# Fitting a nanobody to an adenosylcobinamide kinase

How can a binder cover greasy side chains without stranding the polar groups beside them? That is the problem at this largely helical site on the bifunctional adenosylcobinamide kinase/adenosylcobinamide-phosphate guanylyltransferase from Eubacteriales, where tryptophan, valine and leucines lie among glutamines and charged residues.

Target sequence: MVLVTGPFCSGKKTFVREWKGWTQEQLAKHAVWDVQKLAEQAQDLEALCRELSEHDVIIITETGAGVVPIDARERHAREQAGRLGCLLAAKASCVVRVYCGIPTVIKGELE

Starting nanobody (VHH): EVQLVESGGGVVQPGGSLRLSCVASRIPVSKLILAWYRQTPGNQRDWLATIMKSGTIYYADSVKGRFTVSRDNAKNTVYLQMNSLRPEDTALYYCRDQQGDYWGQGTLVTVSS

Folding the sequences together gives this model.
Amino acid sequence: MVLVTGPFCSGKKTFVREWKGWTQEQLAKHAVWDVQKLAEQAQDLEALCRELSEHDVIIITETGAGVVPIDARERHAREQAGRLGCLLAAKASCVVRVYCGIPTVIKGELE
Amino acid sequence: EVQLVESGGGVVQPGGSLRLSCVASRIPVSKLILAWYRQTPGNQRDWLATIMKSGTIYYADSVKGRFTVSRDNAKNTVYLQMNSLRPEDTALYYCRDQQGDYWGQGTLVTVSS
């Protein structure tokens, strides 16, 4: 499983689509997008991570930058998204961070 | 490629209920990760709920307890049951394939007296 991470609007969609030359049908078999949302309400992040890890590519948006929210639910959501990202990265054979349209391999190797 | 068609939108009074449908084609709904979103004019799309291939469902706090997702594999359809509707639930409602990043065309829900 490959984890693709990066800030909002960092070029993750472009990277994933161009990296493998996948058609939309192939993407639908191999990738899962925007998984940070699922973490916000998950009672069992490890179970969520296991189900997501059955897919070849997981795309997550980094949400921990900026001013810490006053609202406790927003802080919890950020914490949960970060925990899921760490669980996924630990299971991933490769982690790619996309920033300003530039992919950087931070774990393993892209095949 | 999957195609998604939402339906069931309409005008309903506050406190009322509606059931939205998302009919998938070419791919069984049991093989999809499907999400419901809504959008009001001038705002970004808000995530409401996602049903995983396993049948596990995740809800946003804003709709938990009022909205229920279900899946009918025989009809290849995912439903959003909306209860206790409020005027702030007025929006264009979308079904999304979270694997292929596909969206339906949307169905309009208007909650007004």

All structures and outcomes here come from computation, and none from experiment. Residues are numbered sequentially along each chain, not by an antibody scheme. Each design alters the nanobody's binding loops, CDR1 to CDR3, and is built on and compared with the reference, the best design so far.

## 1. S54N/Y58V/Y102K

Problem: In CDR2, Ser54 hydrogen-bonds to target Glu51, and Tyr58 covers target Leu38, Ala42 and Leu48. In CDR3, Tyr102 meets target Gln24. How does S54N/Y58V/Y102K fare?

Solution: It ranks far worse, with no reliable placement on the target. Valine may be too short to replace the ring, but any of the changes could be responsible.

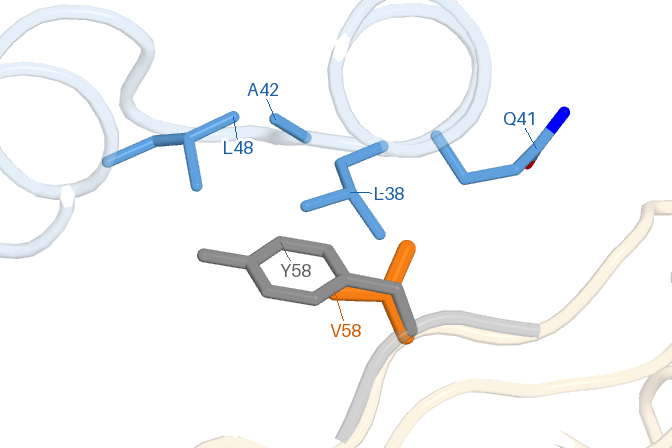
Y58V laid onto the reference pose near target Leu38, Ala42 and Leu48, with the old side chain gray, the new one orange and target residues blue. The close-ups each come from a single predicted structure, whose polar contacts are dashed; a bond that most other predictions lack is treated as absent in the text.

## 2. Y58L/G100L

Problem: Binder Tyr58 rests on target Leu38, Ala42 and Leu48, while Gly100 in CDR3 grazes the target around Gln24 and Trp33. What does leucine at both positions do?

Solution: The design ranks better and becomes the reference. Leu58 lies against target Gln41 and Ala42, while Leu100 makes only glancing contact. The nanobody shifts: its Ile33 moves from target Val32 to Leu38, and its Thr50 and Thr56 gain hydrogen bonds to target Gln41 and Glu51, respectively. Framework contacts with target Glu25 and Lys37 disappear. The new seating may matter more than either leucine's own contacts.

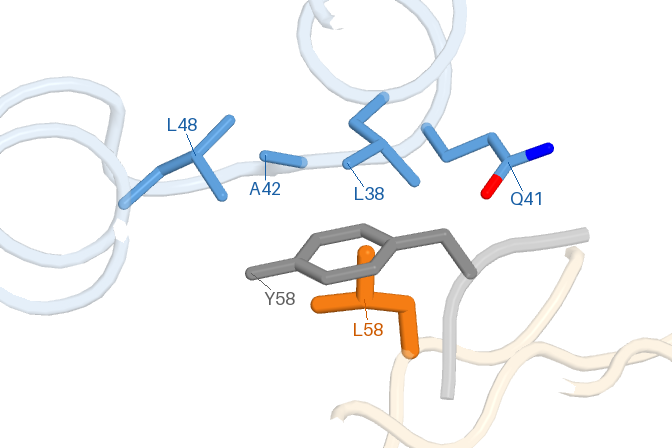
Y58L beside target Leu38, Gln41, Ala42 and Leu48.

## 3. I33V/T50I/L58I

Problem: Ile33 in CDR1 touches target Leu38. In CDR2, Thr50 hydrogen-bonds to target Gln41, and Leu58 meets target Gln41 and Ala42. What follows from I33V/T50I/L58I?

Solution: It comes out far behind in the prediction, without a dependable pose. Isoleucine lacks threonine's hydroxyl, so losing the bond to target Gln41 is one plausible cause.

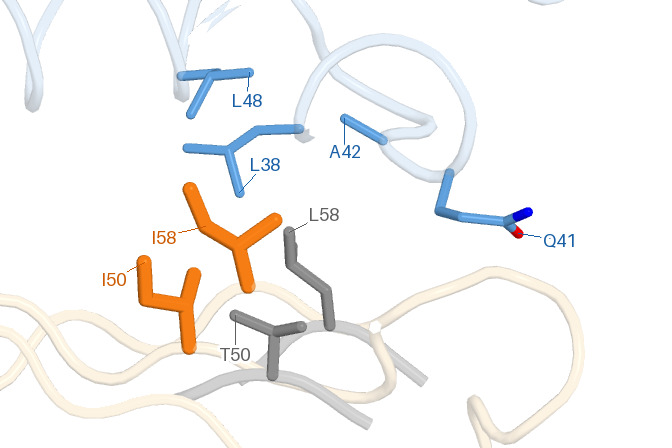
L58I and T50I near target Leu38, Gln41 and Ala42.

## 4. R96Q/Q98M/L100F

Problem: In CDR3, Arg96 sits near target Lys37, Gln98 touches target Leu38 and bonds to the Asp34 backbone, and Leu100 brushes target Gln24 and Trp33. Where does R96Q/Q98M/L100F rank?

Solution: It comes out ahead, and all three changes are carried forward. Phe100 nestles against target Gln24, Ala28 and Trp33, Met98 holds target Leu38, and Gln96 makes no lasting contact. Fuller aromatic packing and relief of repulsion between positive charges may both contribute.

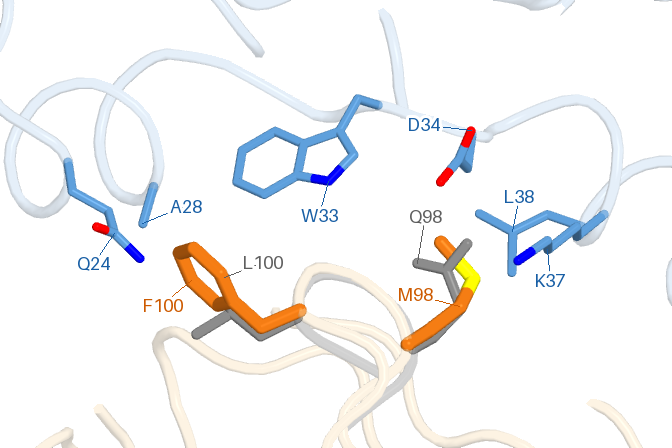
Q98M and L100F with target Gln24, Ala28, Trp33 and Leu38.

## 5. M52S/F100L

Problem: Met52 in CDR2 lies across target Leu38 and Glu51, and binder Phe100 covers target Gln24, Ala28 and Trp33. How do serine and leucine compare?

Solution: The pair ranks far worse. Ser52 hydrogen-bonds to target Glu51 but leaves Leu38, Leu100 retains only target Trp33, and binder Asp61 loses its bond to target Gln43. The smaller side chains probably bury less nonpolar surface.

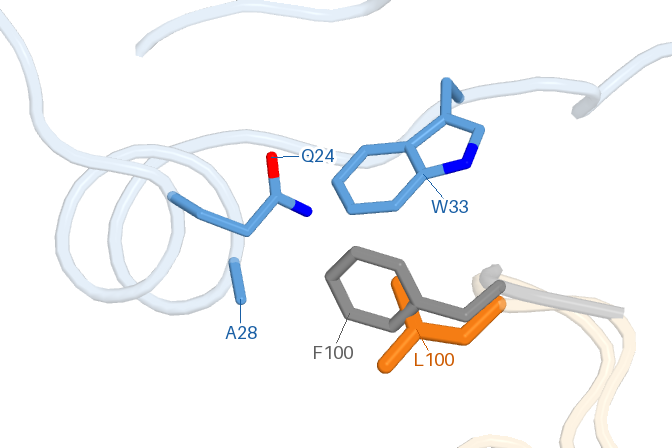
F100L beside target Gln24, Ala28 and Trp33.

## 6. T50R/F100R

Problem: Binder Thr50 bonds to target Gln41, and binder Phe100 occupies the patch around target Trp33. What happens with arginine at both?

Solution: The design falls far behind, and its placement is uncertain. Arginine may crowd position 50 or bring a charge that is costly to bury at 100.

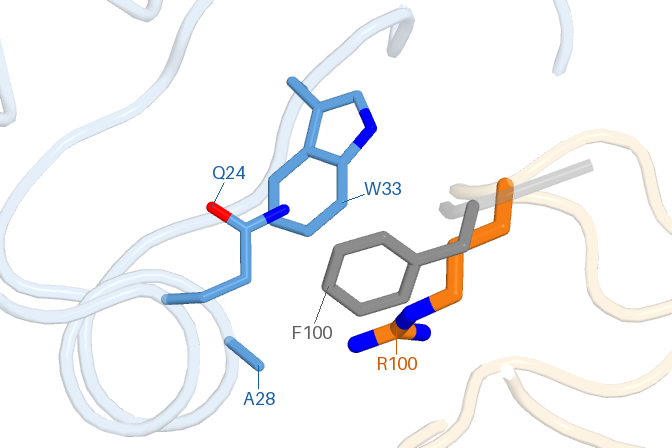
F100R near target Gln24, Ala28 and Trp33.

## 7. M52L/M98Q/Q99L

Problem: Binder Met52 and Met98 share target Leu38. Gln99 in CDR3 lies along target Val32 and Trp33, bonding to the latter through both backbone and side chain. What does M52L/M98Q/Q99L do?

Solution: It ranks worse. Gln98 regains the bond to target Asp34, but Leu52 loses methionine's contact with target Glu51, and Leu99 gives up target Val32 and the side-chain hydrogen bond. These losses seem to outweigh the gain.

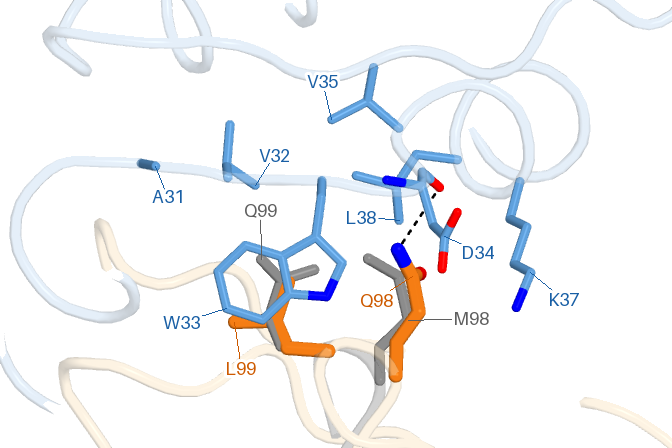
M98Q and Q99L with target Val32, Trp33, Asp34 and Leu38.

## 8. I33V/M98P

Problem: Binder Ile33 and Met98 both press against target Leu38. How do valine and proline fare there?

Solution: They rank far worse, and no trustworthy pose emerges. Both have less reach, and proline may also distort CDR3.

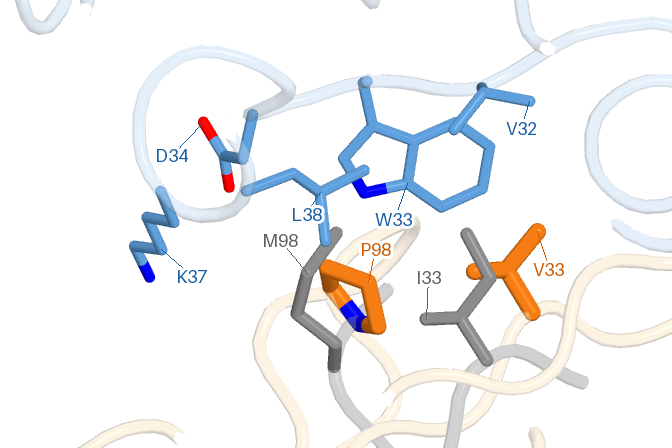
M98P and I33V near target Val32, Trp33 and Leu38.

## 9. K53S/F100Y

Problem: Lys53 in CDR2 hydrogen-bonds to target His55 and the backbone of Ala28 and Ala31. Binder Phe100 meets target Gln24, Ala28 and Trp33. What comes of K53S/F100Y?

Solution: The prediction puts it behind. Ser53 hardly reaches target His55, while Tyr100 bonds to target Gln24 and stays against Trp33. Binder Met52 slides from target Leu38 to Leu48. The new bond probably cannot repay those that lysine supplies.

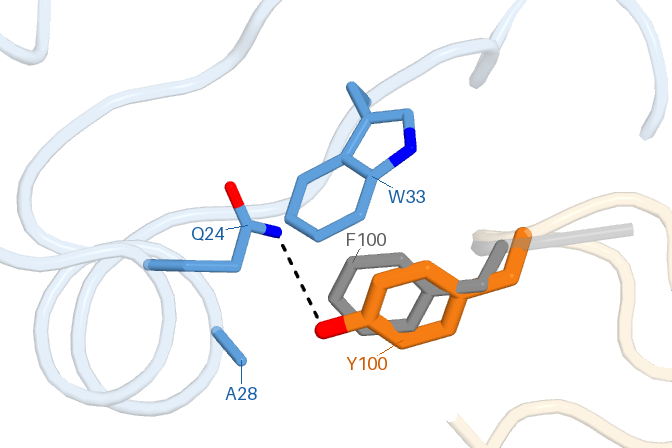
F100Y beside target Gln24, Ala28 and Trp33.

## 10. L58Y/Q99I

Problem: Binder Leu58 touches target Gln41 and Ala42, and binder Gln99 engages target Val32 and Trp33. Where does L58Y/Q99I land?

Solution: It lands far behind. Tyr58 keeps leucine's partners, but Ile99 loses target Val32 and the bond to the Trp33 backbone. Binder Phe100 leaves target Trp33 and meets Leu27, and binder Thr56 and Asp61 lose hydrogen bonds. The disturbance appears to spread beyond the changed positions.

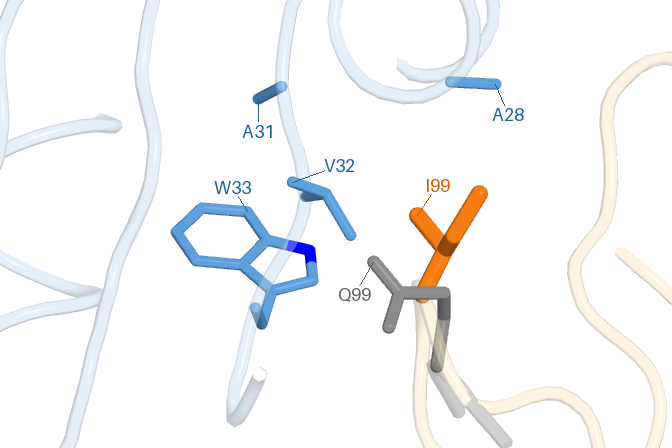
Q99I with target Ala31, Val32 and Trp33.

## 11. I33V/K53Y/L58M

Problem: Binder Ile33 contacts target Leu38, binder Lys53 bonds to target Ala28, Ala31 and His55, and binder Leu58 meets target Gln41 and Ala42. How does I33V/K53Y/L58M compare?

Solution: This design ranks worse. Val33 only skims target Leu38, Tyr53 leans on target Val32 and His55 without lysine's bonds, and Met58 preserves leucine's contacts. The first two changes are the likelier causes.

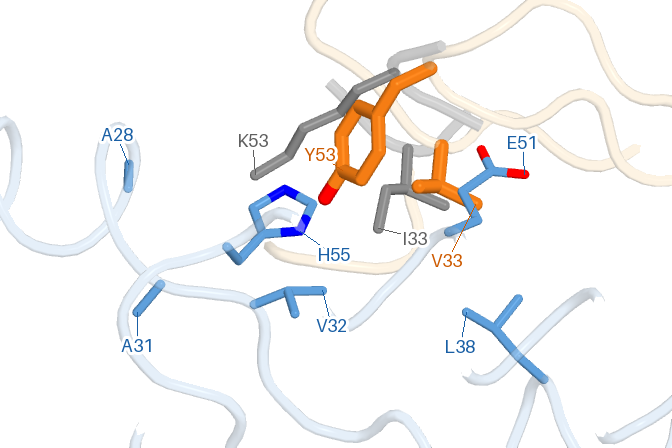
K53Y and I33V near target Val32, Leu38 and His55.

## 12. S54I/L58M

Problem: Binder Ser54 hydrogen-bonds to target Glu51, and binder Leu58 rests on target Gln41 and Ala42. What do isoleucine and methionine bring?

Solution: The design ranks about level, so the reference stays. Ile54 lies against target Glu51, and Met58 keeps leucine's partners. Packing may make up for the lost hydrogen bond.

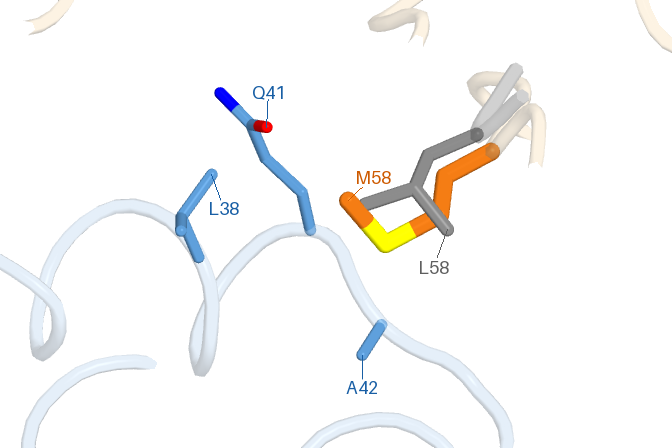
L58M beside target Leu38, Gln41 and Ala42.

## 13. T50A/L58E/F100L

Problem: Binder Thr50 and Leu58 both engage target Gln41, and binder Phe100 sits against target Trp33. What is the effect of T50A/L58E/F100L?

Solution: It ranks far worse and finds no convincing pose. Removing a hydroxyl, adding a charge at a packing position and losing a ring could each cost something.

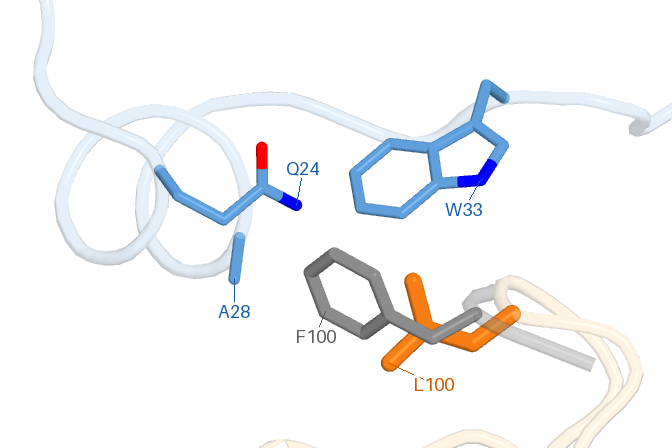
F100L with target Gln24, Ala28 and Trp33.

## 14. I33Q/S54R/M98E

Problem: Binder Ile33 and Met98 touch target Leu38, and binder Ser54 bonds to target Glu51. How does I33Q/S54R/M98E rank?

Solution: It comes out far behind, with its position unresolved. Arginine could in principle pair with target Glu51, but glutamine and charged glutamate together probably suit target Leu38 poorly.

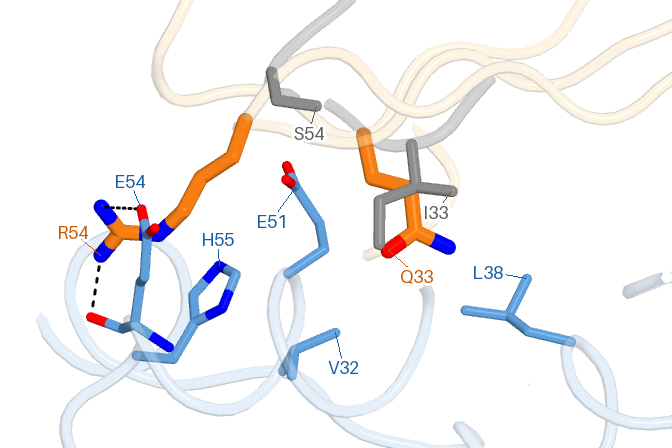
S54R and I33Q near target Leu38, Glu51 and His55.

## 15. I33V/T50H/Q99Y

Problem: Binder Ile33, Thr50 and Gln99 engage target Leu38, Gln41 and Trp33, respectively. What results from I33V/T50H/Q99Y?

Solution: The design ranks far worse. No reliable structure shows why, though rings at 50 and 99 may be unable to reproduce the original hydrogen bonds.

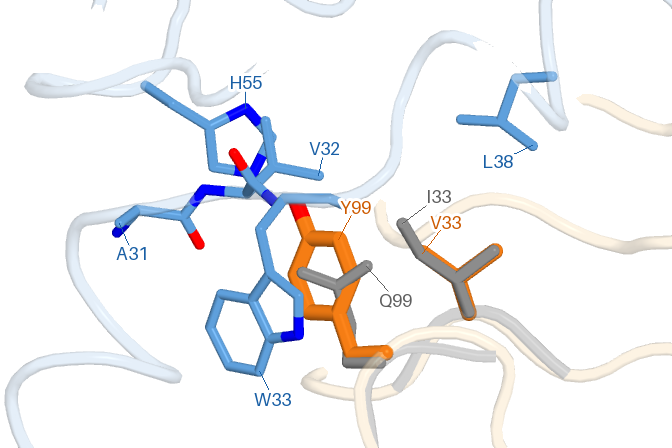
Q99Y and I33V laid onto the reference pose near target Val32, Trp33 and Leu38.

## 16. T50L/K53T

Problem: Binder Thr50 bonds to target Gln41, and binder Lys53 to target Ala28, Ala31 and His55. How do leucine and threonine serve?

Solution: They leave the design far behind, without a settled pose. Leucine's side chain cannot hydrogen-bond and threonine lacks lysine's reach, so both polar attachments may be lost.

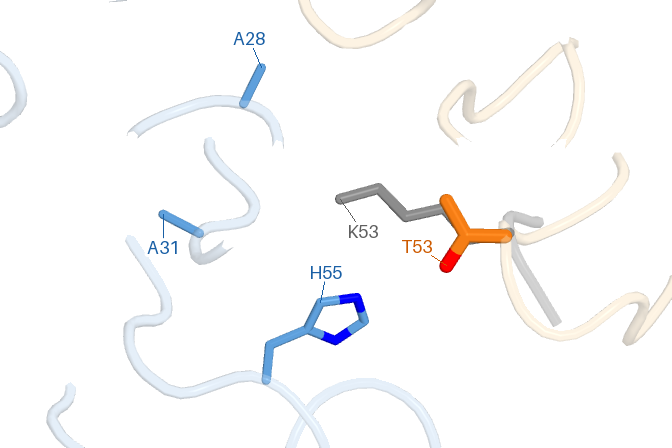
K53T beside target Ala28, Ala31 and His55.

## 17. I33W/Q99Y

Problem: Binder Ile33 meets target Leu38, and binder Gln99 runs along target Val32 and Trp33. What do aromatic replacements do?

Solution: They rank far worse, and the complex cannot be modelled with confidence. The rings may be too bulky for these positions.

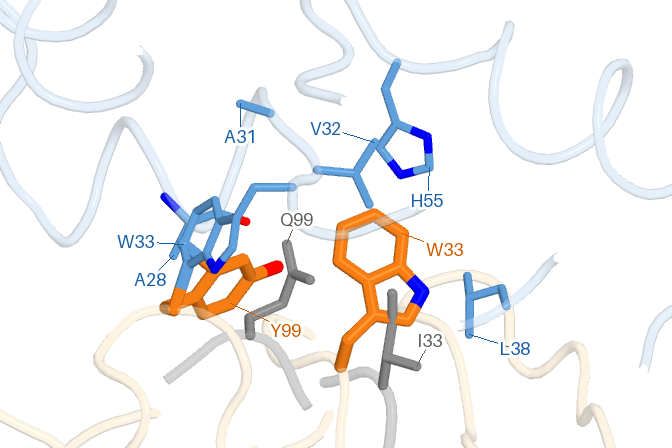
Q99Y and I33W with target Val32, Trp33 and Leu38.

## 18. I33L/S54T

Problem: Binder Ile33 lies against target Leu38, and binder Ser54 bonds to target Glu51. Where does I33L/S54T come out?

Solution: It comes out behind. Thr54 keeps the bond and adds packing, while Leu33 only grazes target Val32 and Leu38. This suggests that shape matters at binder position 33, even at equal size.

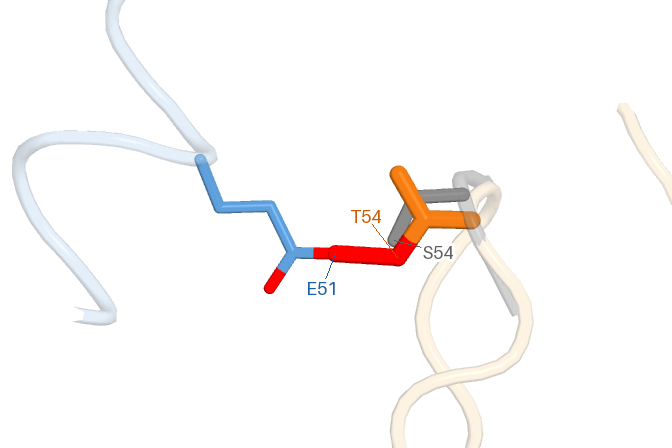
S54T beside target Glu51.

## What this target wants

The overall best is design 4, which carries Y58L/R96Q/Q98M/G100F. It ranks far better than the start, and its interface is confidently predicted.

Final sequence: EVQLVESGGGVVQPGGSLRLSCVASRIPVSKLILAWYRQTPGNQRDWLATIMKSGTILYADSVKGRFTVSRDNAKNTVYLQMNSLRPEDTALYYCQDMQFDYWGQGTLVTVSS

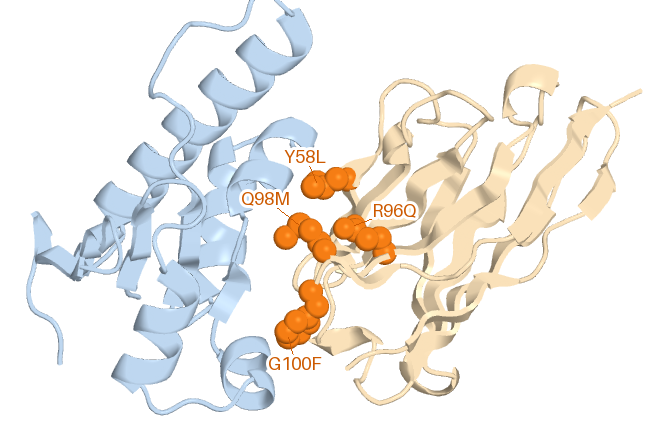
The final complex, with the target pale blue, the binder pale orange and side chains that differ from the start as orange spheres.

Because every design combines changes, preferences at single positions are inferences. The predictions favor nonpolar cover in three places: binder Ile33, Met52 and Met98 around target Leu38, binder Phe100 against target Gln24, Ala28 and Trp33, and leucine or methionine at binder position 58 against target Gln41 and Ala42.

Around that packing, they favor well-placed hydrogen bonds: the small hydroxyl of binder Thr50 to target Gln41, the long-reaching amine of binder Lys53 to target Ala28, Ala31 and His55, and the amide of binder Gln99 to the target's Trp33 backbone. Binder Ser54 and Thr56 bond to target Glu51, although 54 also appears to accept isoleucine. A neutral residue seems to suit binder position 96, where arginine lies near target Lys37.

The predictions argue against reshaping binder Ile33, shortening Met52, replacing Thr50, Lys53 or Gln99, putting proline at 98, or bringing charge to the binder's packing positions 58, 98 and 100.